Mutational analysis of an antibody Fv against an N-acetyltransferase

The target is an N-acetyltransferase from Georgenia yuyongxinii: MDMVVRQAEEQFEAWVESRYAGRTQFIDDGGRRIFFHTEVAPEFGGQGVAQRLVGGALAQTWAAGLRVVPVCPFVRGYLTRHPELDGTVEAVTRETWHLVRDLLPPEERAAGMPVVEPT

Starting Fv, with each chain numbered sequentially: VH: DVQLQESGPGLVKPSQSLSLTCSVTGYSTTNRYIVNWIRQFPGNKLEWMGYIISDGSTKYNPSLKNRVSITRDTSKNQFFLKLNSVTAEDTARYYCTRLEFDSEYWGQGTLVTVSA VL: DIVMTQSQKFMSTSVGDRVSITCKASQNINKMLAWYQQKPGQSPKLLIYSAYKRATGVPDRFTGSGSGTDFTLTINNMKSEDLADYFCQQENELPYTFGAGTKLELK

Predicted complex (target, then binder):
Amino acid sequence: MDMVVRQAEEQFEAWVESRYAGRTQFIDDGGRRIFFHTEVAPEFGGQGVAQRLVGGALAQTWAAGLRVVPVCPFVRGYLTRHPELDGTVEAVTRETWHLVRDLLPPEERAAGMPVVEPT
Amino acid sequence: DVQLQESGPGLVKPSQSLSLTCSVTGYSTTNRYIVNWIRQFPGNKLEWMGYIISDGSTKYNPSLKNRVSITRDTSKNQFFLKLNSVTAEDTARYYCTRLEFDSEYWGQGTLVTVSA
Amino acid sequence: DIVMTQSQKFMSTSVGDRVSITCKASQNINKMLAWYQQKPGQSPKLLIYSAYKRATGVPDRFTGSGSGTDFTLTINNMKSEDLADYFCQQENELPYTFGAGTKLELK
């Protein structure tokens, strides 16, 4: 089945045979793209849609000369699994979190800023 | 490092507008920021008034929404606070702050007294 | 608005002590809590953000802990320069709100 990753105004969308399959949402600020939420339509779950969607979104973002800020857990996980990717990634910082926290669903907001626990 | 300095009139009459300037100097490694205005009342209570971010958008404390505005002049690296219809309850030390990445900078604050 | 409560306005301490300052939020704020230090005649200085992360240049004797509604700032091996007012602030949602402060003073 062919899947297409399309950029919309503030998200990339996955489409499978003209059916919406999922999205990864972002905001752009100062030459960076802050990815904050990824979701897959329920009927497409378990089919690798999120992986292909995020992979396509990151490739298009770097091709546009933007840096990636991975607030979204799926995007962070994708980057961890693909260390061979050499596009520019910026850390999620306190400034980043203040920009996106009000855009998150309550449960994702409650998961909190992705920080390293102190040792 | 970045430095912030608040300036403006120290005395404002009731019912008038309070206008303050935050001047930003020093070296910054980014054009992305959040600039807050925060005031500290007699007795040390702190209140967040609002912020402006690098794209020019603003958010305000709802308790002040109809009276407060935050603006900027990017060519002068300055940020402005305007508070309308002041009363004696607006007497406070006013601070600007700047968040860049994880770094937070504060000005020294400027005292504004609202008195007849 | 989220109310931040620092139940002790004053705490007496001695140099070398371990001091714990508490802050309680009126609702869950996750780990979105900052601690500020303010000395007389100075502006507040950020010590801790995200409940536990030390700001640049803050000595490691300052530690933060907690999640949800109950938070603690701990000063290990208290020094004379640590005598100050300490404020917590939630940054989980707008409007940002502060505790009323806790003043450390010598016994």
């Amino acid at each position: 089945m062919d899947m297409v990753v399309r950029q919309a105004e503030e998200q990339f969308e996955a489409w499978v045979e003209s059916r919406y399959a999922g999205r990864t949402q972002f905001i752009d600020d100062g030459g960076r793209r802050i990815f904050f939420h990824t979701e897959v339509a329920p009927e497409f779950g378990g089919q690798g849609v999120a992986q292909r969607l995020v992979g396509g979104a990151l490739a298009q973002t770097w091709a546009a000369g933007l840096r990636v800020v991975p607030v979204c857990p799926f995007v962070r996980g994708y980057l961890t699994r693909h260390p061979e990717l050499d596009g520019t990634v910026e850390a999620v910082t306190r400034e980043t979190w203040h920009l996106v926290r009000d855009l998150l669903p309550p449960e994702e907001r409650a998961a909190g800023m992705p920080v390293v626990e102190p040792t | 490092d970045v430095q912030l300095q608040e300036s403006g009139p120290g005395l404002v009459k009731p019912s008038q507008s309070l206008s303050l300037t935050c001047s930003v100097t020093g070296y910054s490694t980014t054009n992305r920021y959040i600039v807050n205005w925060i005031r500290q009342f007699p007795g040390n209570k702190l209140e967040w008034m609002g912020y402006i971010i690098s794209d020019g958008s603003t958010k305000y404390n709802p308790s002040l929404k109809n009276r407060v505005s935050i603006t900027r002049d990017t060519s002068k690296n300055q940020f402005f606070l305007k508070l309308n219809s002041v009363t004696a309850e607006d007497t406070a030390r006013y601070y600007c702050t700047r968040l860049e990445f994880d770094s937070e900078y504060w000005g020294q604050g400027t005292l504004v007294t609202v008195s007849a | 608005d989220i109310v931040m409560t620092q139940s002790q306005k004053f705490m007496s301490t001695s140099v070398g002590d371990r001091v714990s300052i508490t802050c309680k939020a009126s609702q869950n704020i996750n780990k979105m809590l900052a601690w500020y230090q303010q000395k007389p005649g100075q502006s507040p200085k950020l010590l801790i953000y995200s409940a536990y992360k030390r700001a640049t240049g803050v000595p490691d004797r300052f530690t933060g802990s907690g999640s949800g509604t109950d938070f603690t700032l701990t000063i290990n091996n208290m020094k004379s320069e640590d005598l100050a007012d300490y404020f917590c602030q939630q940054e989980n949602e707008l409007p940002y709100t502060f505790g009323a402060g806790t003043k450390l003073e010598l016994k």

All structures and effects described here come from computational prediction, and none has been measured.

Once heavy I53L is introduced, the Fv becomes a weaker predicted binder. The CDR-H2 isoleucine rests against target L99, whereas leucine only grazes it, suggesting that side-chain shape matters here. Contacts also change elsewhere, including loss of the light N92 backbone hydrogen bond to target R109. The starting design remains the incumbent.

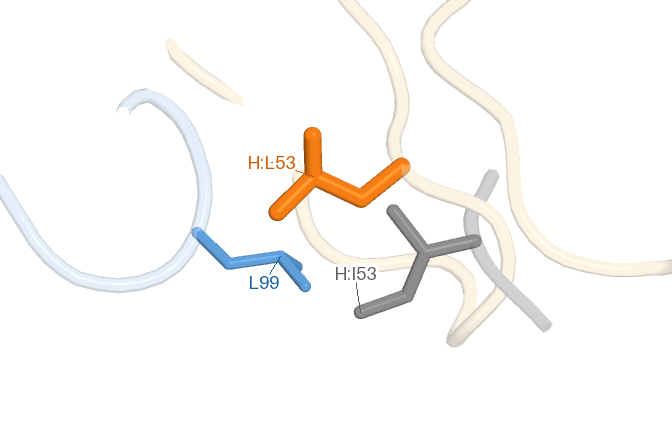
Heavy I53L beside target L99, with the old side chain gray, the new one orange and the target blue. Dashes in these pictures mark polar contacts in a single prediction; the discussion ignores those that don't recur across predictions.

Predicted binding under heavy R32Y + heavy S54Y + light K31R is severely impaired. In the incumbent, heavy R32 pairs with target E90 near target R32 and R67, heavy S54 hydrogen-bonds to target D29, and light K31 has no stable partner. The variant cannot be placed reliably, so no mutation can be singled out, and none is kept.

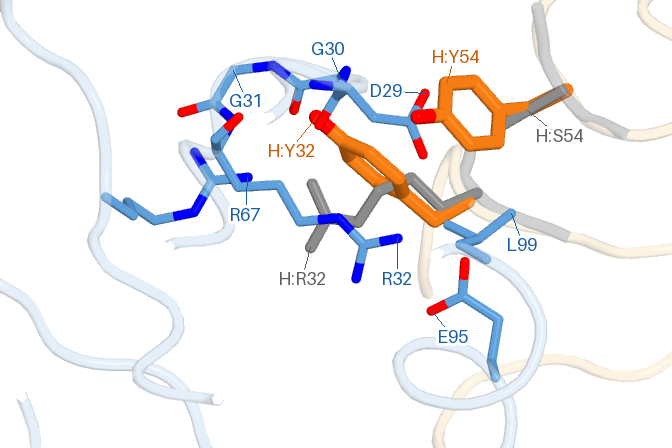
Heavy R32Y + heavy S54Y overlaid on the earlier pose, near target D29, R32 and R67.

With heavy F101G in place, modelled binding is stronger than for the incumbent. This CDR-H3 position gives up its packing against target T93 but retains a backbone-to-backbone hydrogen bond with target E95. The ring is apparently dispensable, and glycine may let the loop settle more easily against the target helix. This design becomes the incumbent.

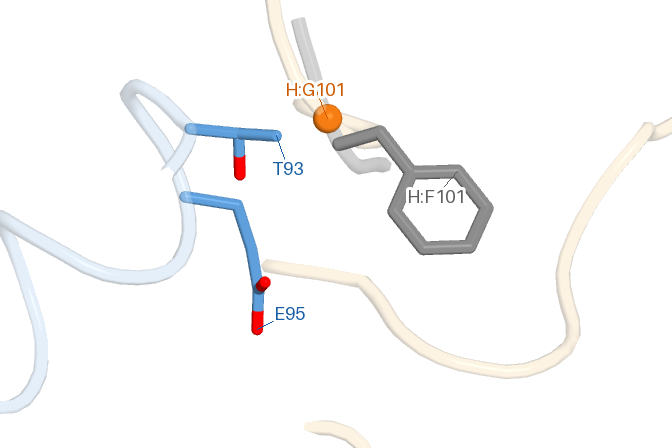
Heavy F101G with target T93 and E95.

Computed binding by the heavy I34V + heavy G101F + light K53S variant falls far behind that of the incumbent. The mutations shorten a side chain lying against target E95 and H98, restore the CDR-H3 ring, and remove a lysine that skims target M113 to V115. No dependable pose emerges. The phenylalanine plausibly contributes, given the preceding result, and the set is discarded.

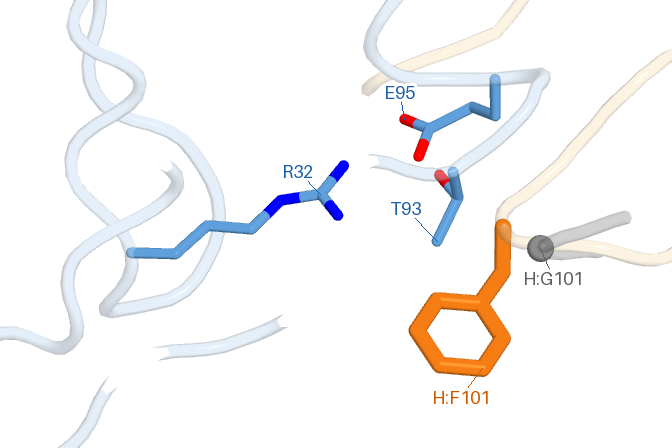
Heavy G101F with target R32, T93 and E95.

The design carrying light Q89P + light N92S + light L94E is predicted to bind more weakly than the incumbent. Within CDR-L3, position 89 has no consistent target contact before or after, S92 loses the backbone hydrogen bond to target R109, and E94 brings negative charge close to target D102. Light E91 also loses its hydrogen bond to target H98. New salt bridges from heavy R32 and K59 to target D29 and D102, respectively, apparently do not compensate, and the incumbent stands.

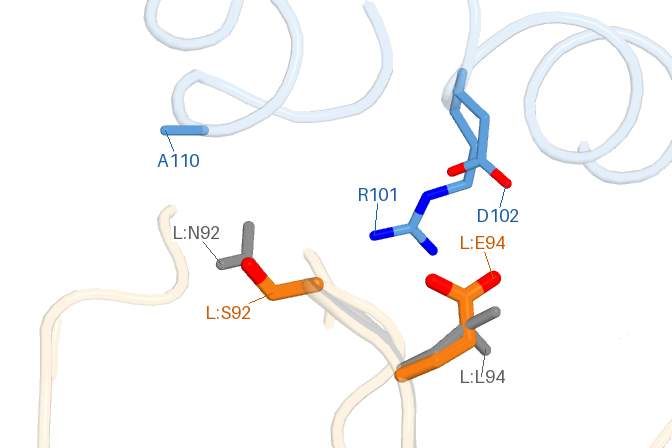
Light N92S + light L94E near target R101, D102 and A110, with the old binder overlaid on the new pose.

On assessment, light N30D + light Y49M + light Y96F appears to hurt predicted binding greatly. In the incumbent, light N30 contacts target A110, light Y49 lies against target R94 and M113, and light Y96 hydrogen-bonds to target H98 and R101. Phenylalanine lacks the hydroxyl for such bonds, but without a reliable pose this explanation is tentative. The mutations are dropped.

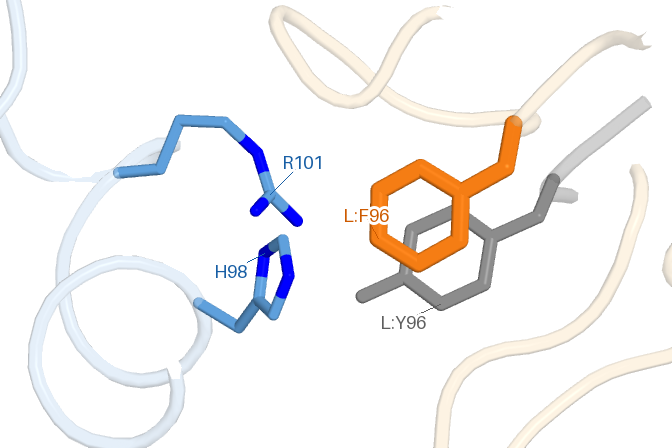
Light Y96F with target H98 and R101.

Once heavy I34K is introduced, the Fv is expected to be a much weaker binder. The CDR-H1 isoleucine sits against target E95 and H98, while the lysine variant has no well-defined pose. Despite the nearby acidic residue, a long cationic side chain seems poorly accommodated, and it is not retained.

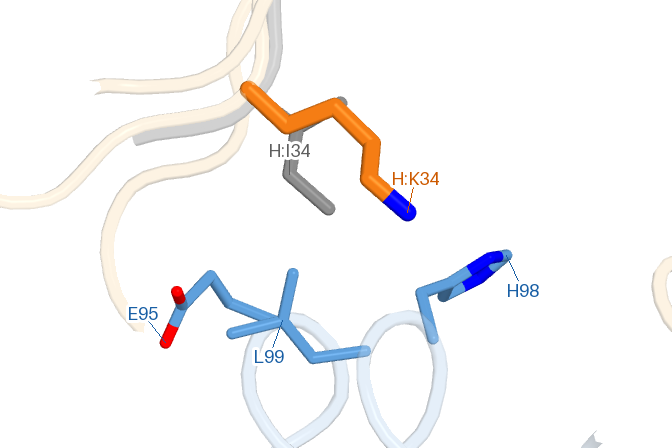
Heavy I34K overlaid on the earlier pose, near target E95, H98 and L99.

Modelled binding under light N30D alone is impaired. The CDR-L1 aspartate extends contact from target A110 to A111 and G112, but light N92 loses its backbone hydrogen bond to target R109, which may outweigh the added packing. The decline is smaller than for the triple mutant containing it, implicating light Y49M, light Y96F or both in that result. Asparagine stays.

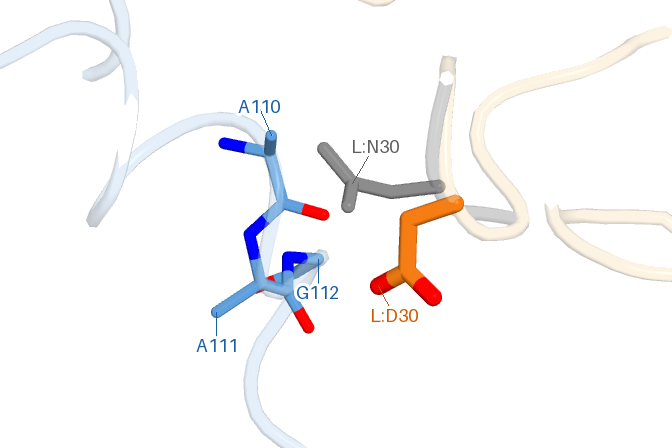
Light N30D near target A110, A111 and G112, with the old binder overlaid on the new pose.

With heavy E104L in place, predicted binding is far weaker than for the incumbent. The CDR-H3 glutamate forms a salt bridge with target R94 that leucine cannot make, and the complex is no longer modelled with confidence. This charge pair is probably an anchor, and the glutamate is kept.

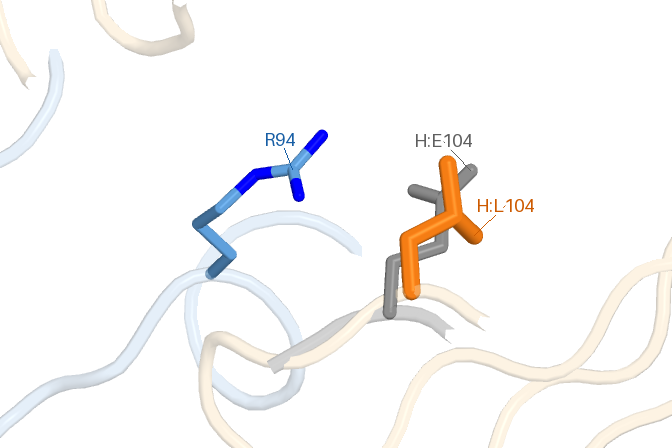
Heavy E104L with target R94.

Computed binding by the light S50G + light E91K + light L94N variant trails that of the incumbent by a wide margin. Light S50 and L94 make only marginal contacts, whereas light E91 forms a salt bridge with target R94 and hydrogen-bonds to target H98 and, through its backbone, R101. Charge reversal near these arginines is the likeliest cause, although it is not isolated and the pose is uncertain. The incumbent is unchanged.

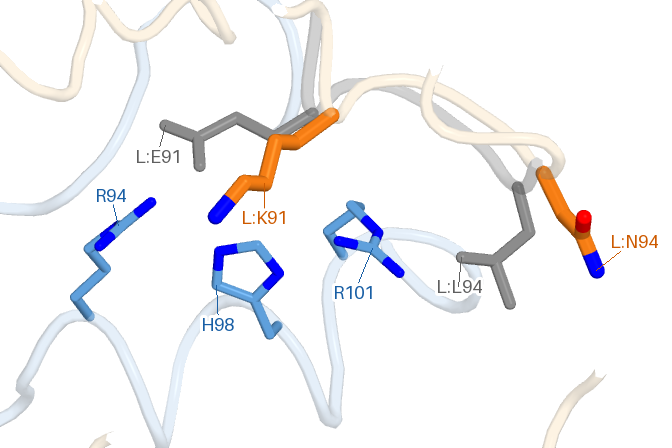
Light E91K + light L94N overlaid on the earlier pose, near target R94, H98 and R101.

The light Y49P design is expected to bind more weakly than the incumbent. The framework tyrosine spans target R94 and M113, while proline reaches only R94, and the light N92 backbone bond to target R109 disappears. A large side chain may be needed to bridge the target's helix and loop, and tyrosine is retained.

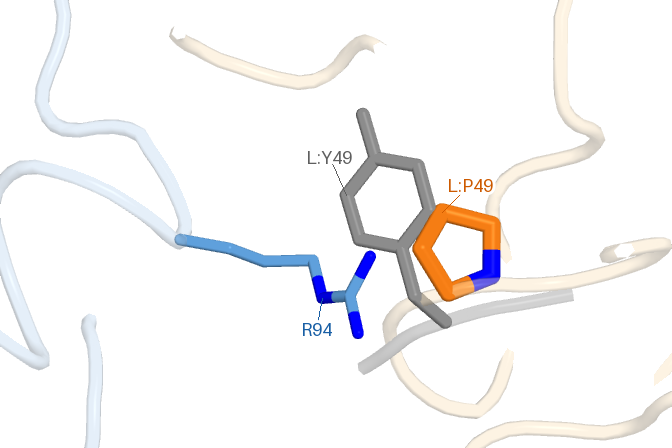
Light Y49P near target R94, with the old binder overlaid on the new pose.

On assessment, heavy I34E appears to help predicted binding. Glutamate keeps the packing against target H98 and adds a hydrogen bond to it, while no longer resting on target E95. Elsewhere, heavy R32 gains a salt bridge with target D29 and heavy I53 loses its packing with target L99. A hydrogen-bond acceptor may suit the histidine better than isoleucine or lysine does. The mutation joins heavy F101G in the incumbent.

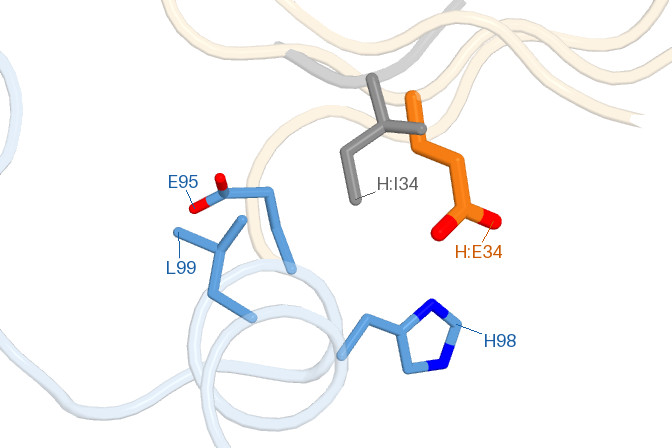
Heavy I34E with target E95, H98 and L99.

Once heavy E34N + light K31R + light E93Q is introduced, the Fv becomes a much weaker predicted binder. The shorter, neutral heavy N34 scarcely reaches target H98, and light Q93 forfeits a salt bridge with target R109. Light R31 gains packing against target V115 and a salt bridge with target E117, but these seemingly cannot offset the losses. The set is rejected.

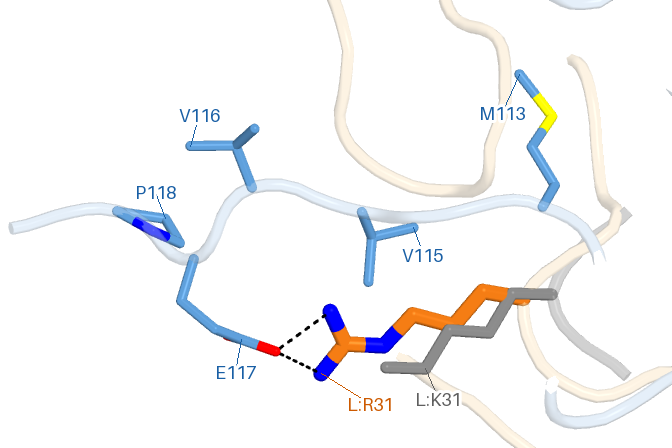
Light K31R with target M113, V115 and E117.

Modelled binding under heavy R32L + heavy Y51F + light S50E is improved. Heavy L32 gives up the salt bridge to target D29 and a hydrogen bond to target G30, but still lies against target R32, now without like-charge repulsion. Heavy F51, like the tyrosine, only brushes target R101. In CDR-L2, light E50 contacts target M113 and hydrogen-bonds to its backbone, where serine had no stable partner. Either charge relief or the new bond could explain the gain, and all three mutations are carried forward.

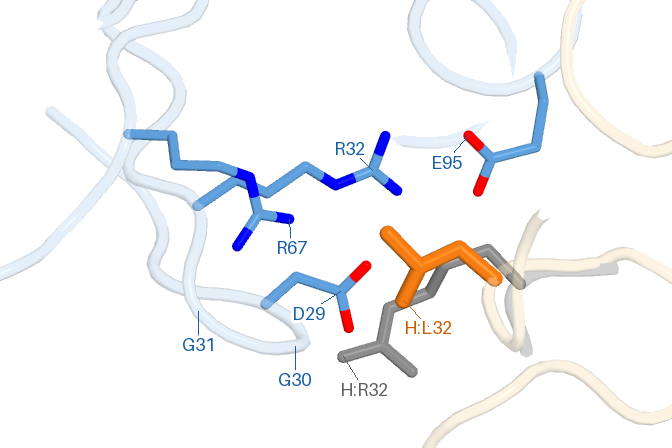
Heavy R32L with target D29, G30, R32 and R67.

With the reversions heavy L32R + heavy G101F + light E50S in place, predicted binding is far weaker than for the incumbent. The pose shifts, and heavy R32 again sits near the positive target R32 and R67. Heavy F101 contacts target T93 but lacks the backbone bond to target E95, and light S50 loses the bond to target M113. The result supports the replaced residues as a group, and they are kept.

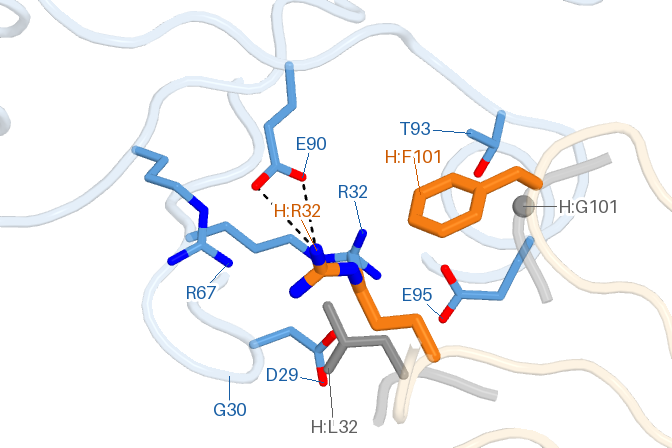
Heavy L32R + heavy G101F with target R32, R67, T93 and E95.

Computed binding by the light Y96E variant lags far behind that of the incumbent. The CDR-L3 tyrosine hydrogen-bonds to both target H98 and R101, whereas glutamate forms a salt bridge with R101 and leaves H98. Light K31 also loses its hold on target A111. Reaching both helix residues appears to matter more than matching charge, and tyrosine stays.

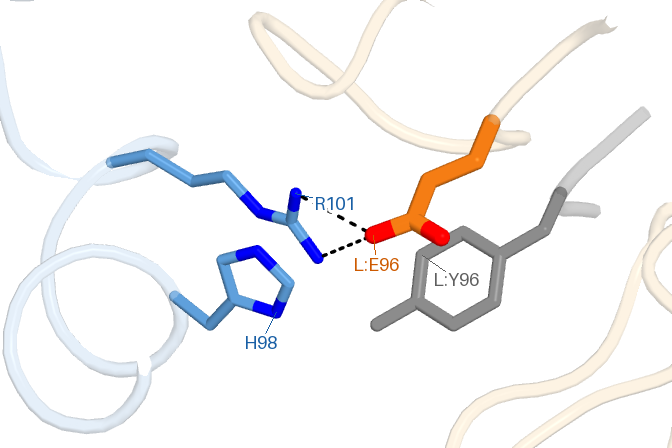
Light Y96E with target H98 and R101.

The best design overall carries heavy R32L + heavy I34E + heavy Y51F + heavy F101G + light S50E. Its interface is modelled with confidence, and it is predicted to bind far better than the starting Fv.

Final sequence: VH: DVQLQESGPGLVKPSQSLSLTCSVTGYSTTNLYEVNWIRQFPGNKLEWMGFIISDGSTKYNPSLKNRVSITRDTSKNQFFLKLNSVTAEDTARYYCTRLEGDSEYWGQGTLVTVSA VL: DIVMTQSQKFMSTSVGDRVSITCKASQNINKMLAWYQQKPGQSPKLLIYEAYKRATGVPDRFTGSGSGTDFTLTINNMKSEDLADYFCQQENELPYTFGAGTKLELK

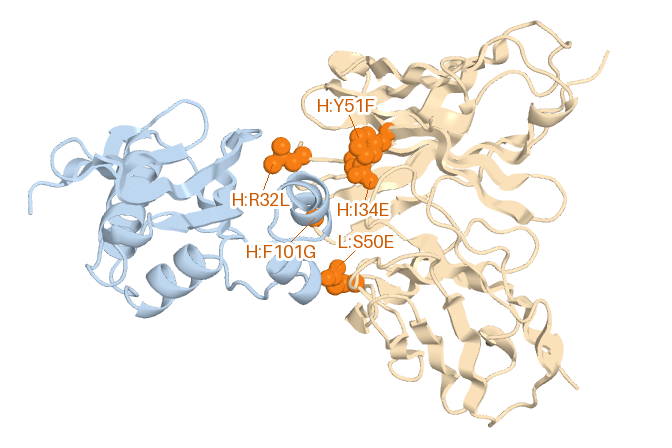
The final complex, with the target pale blue, the binder pale orange and side chains that differ from the start as orange spheres.

The predictions favor a binder centered on the target helix bearing R94, E95, H98 and R101. Glutamates at heavy 104 and light 91 pair with target R94, while heavy E34, light E91 and light Y96 hydrogen-bond to target H98. Glycine is preferred over phenylalanine at heavy 101, where the backbone engages target E95. Along the target's R109 to M113 stretch, the predictions favor asparagines at light 30 and 92 and tyrosine at light 49. Glutamate at light 50 and leucine at heavy 32 are supported only in combination with other changes, and isoleucine is preferred over leucine at heavy 53 in the starting design. The predictions disfavor lysine at heavy 34, loss of the acid at heavy 104, probably a positive charge at light 91, and trading the light Y96 hydrogen bonds for a salt bridge.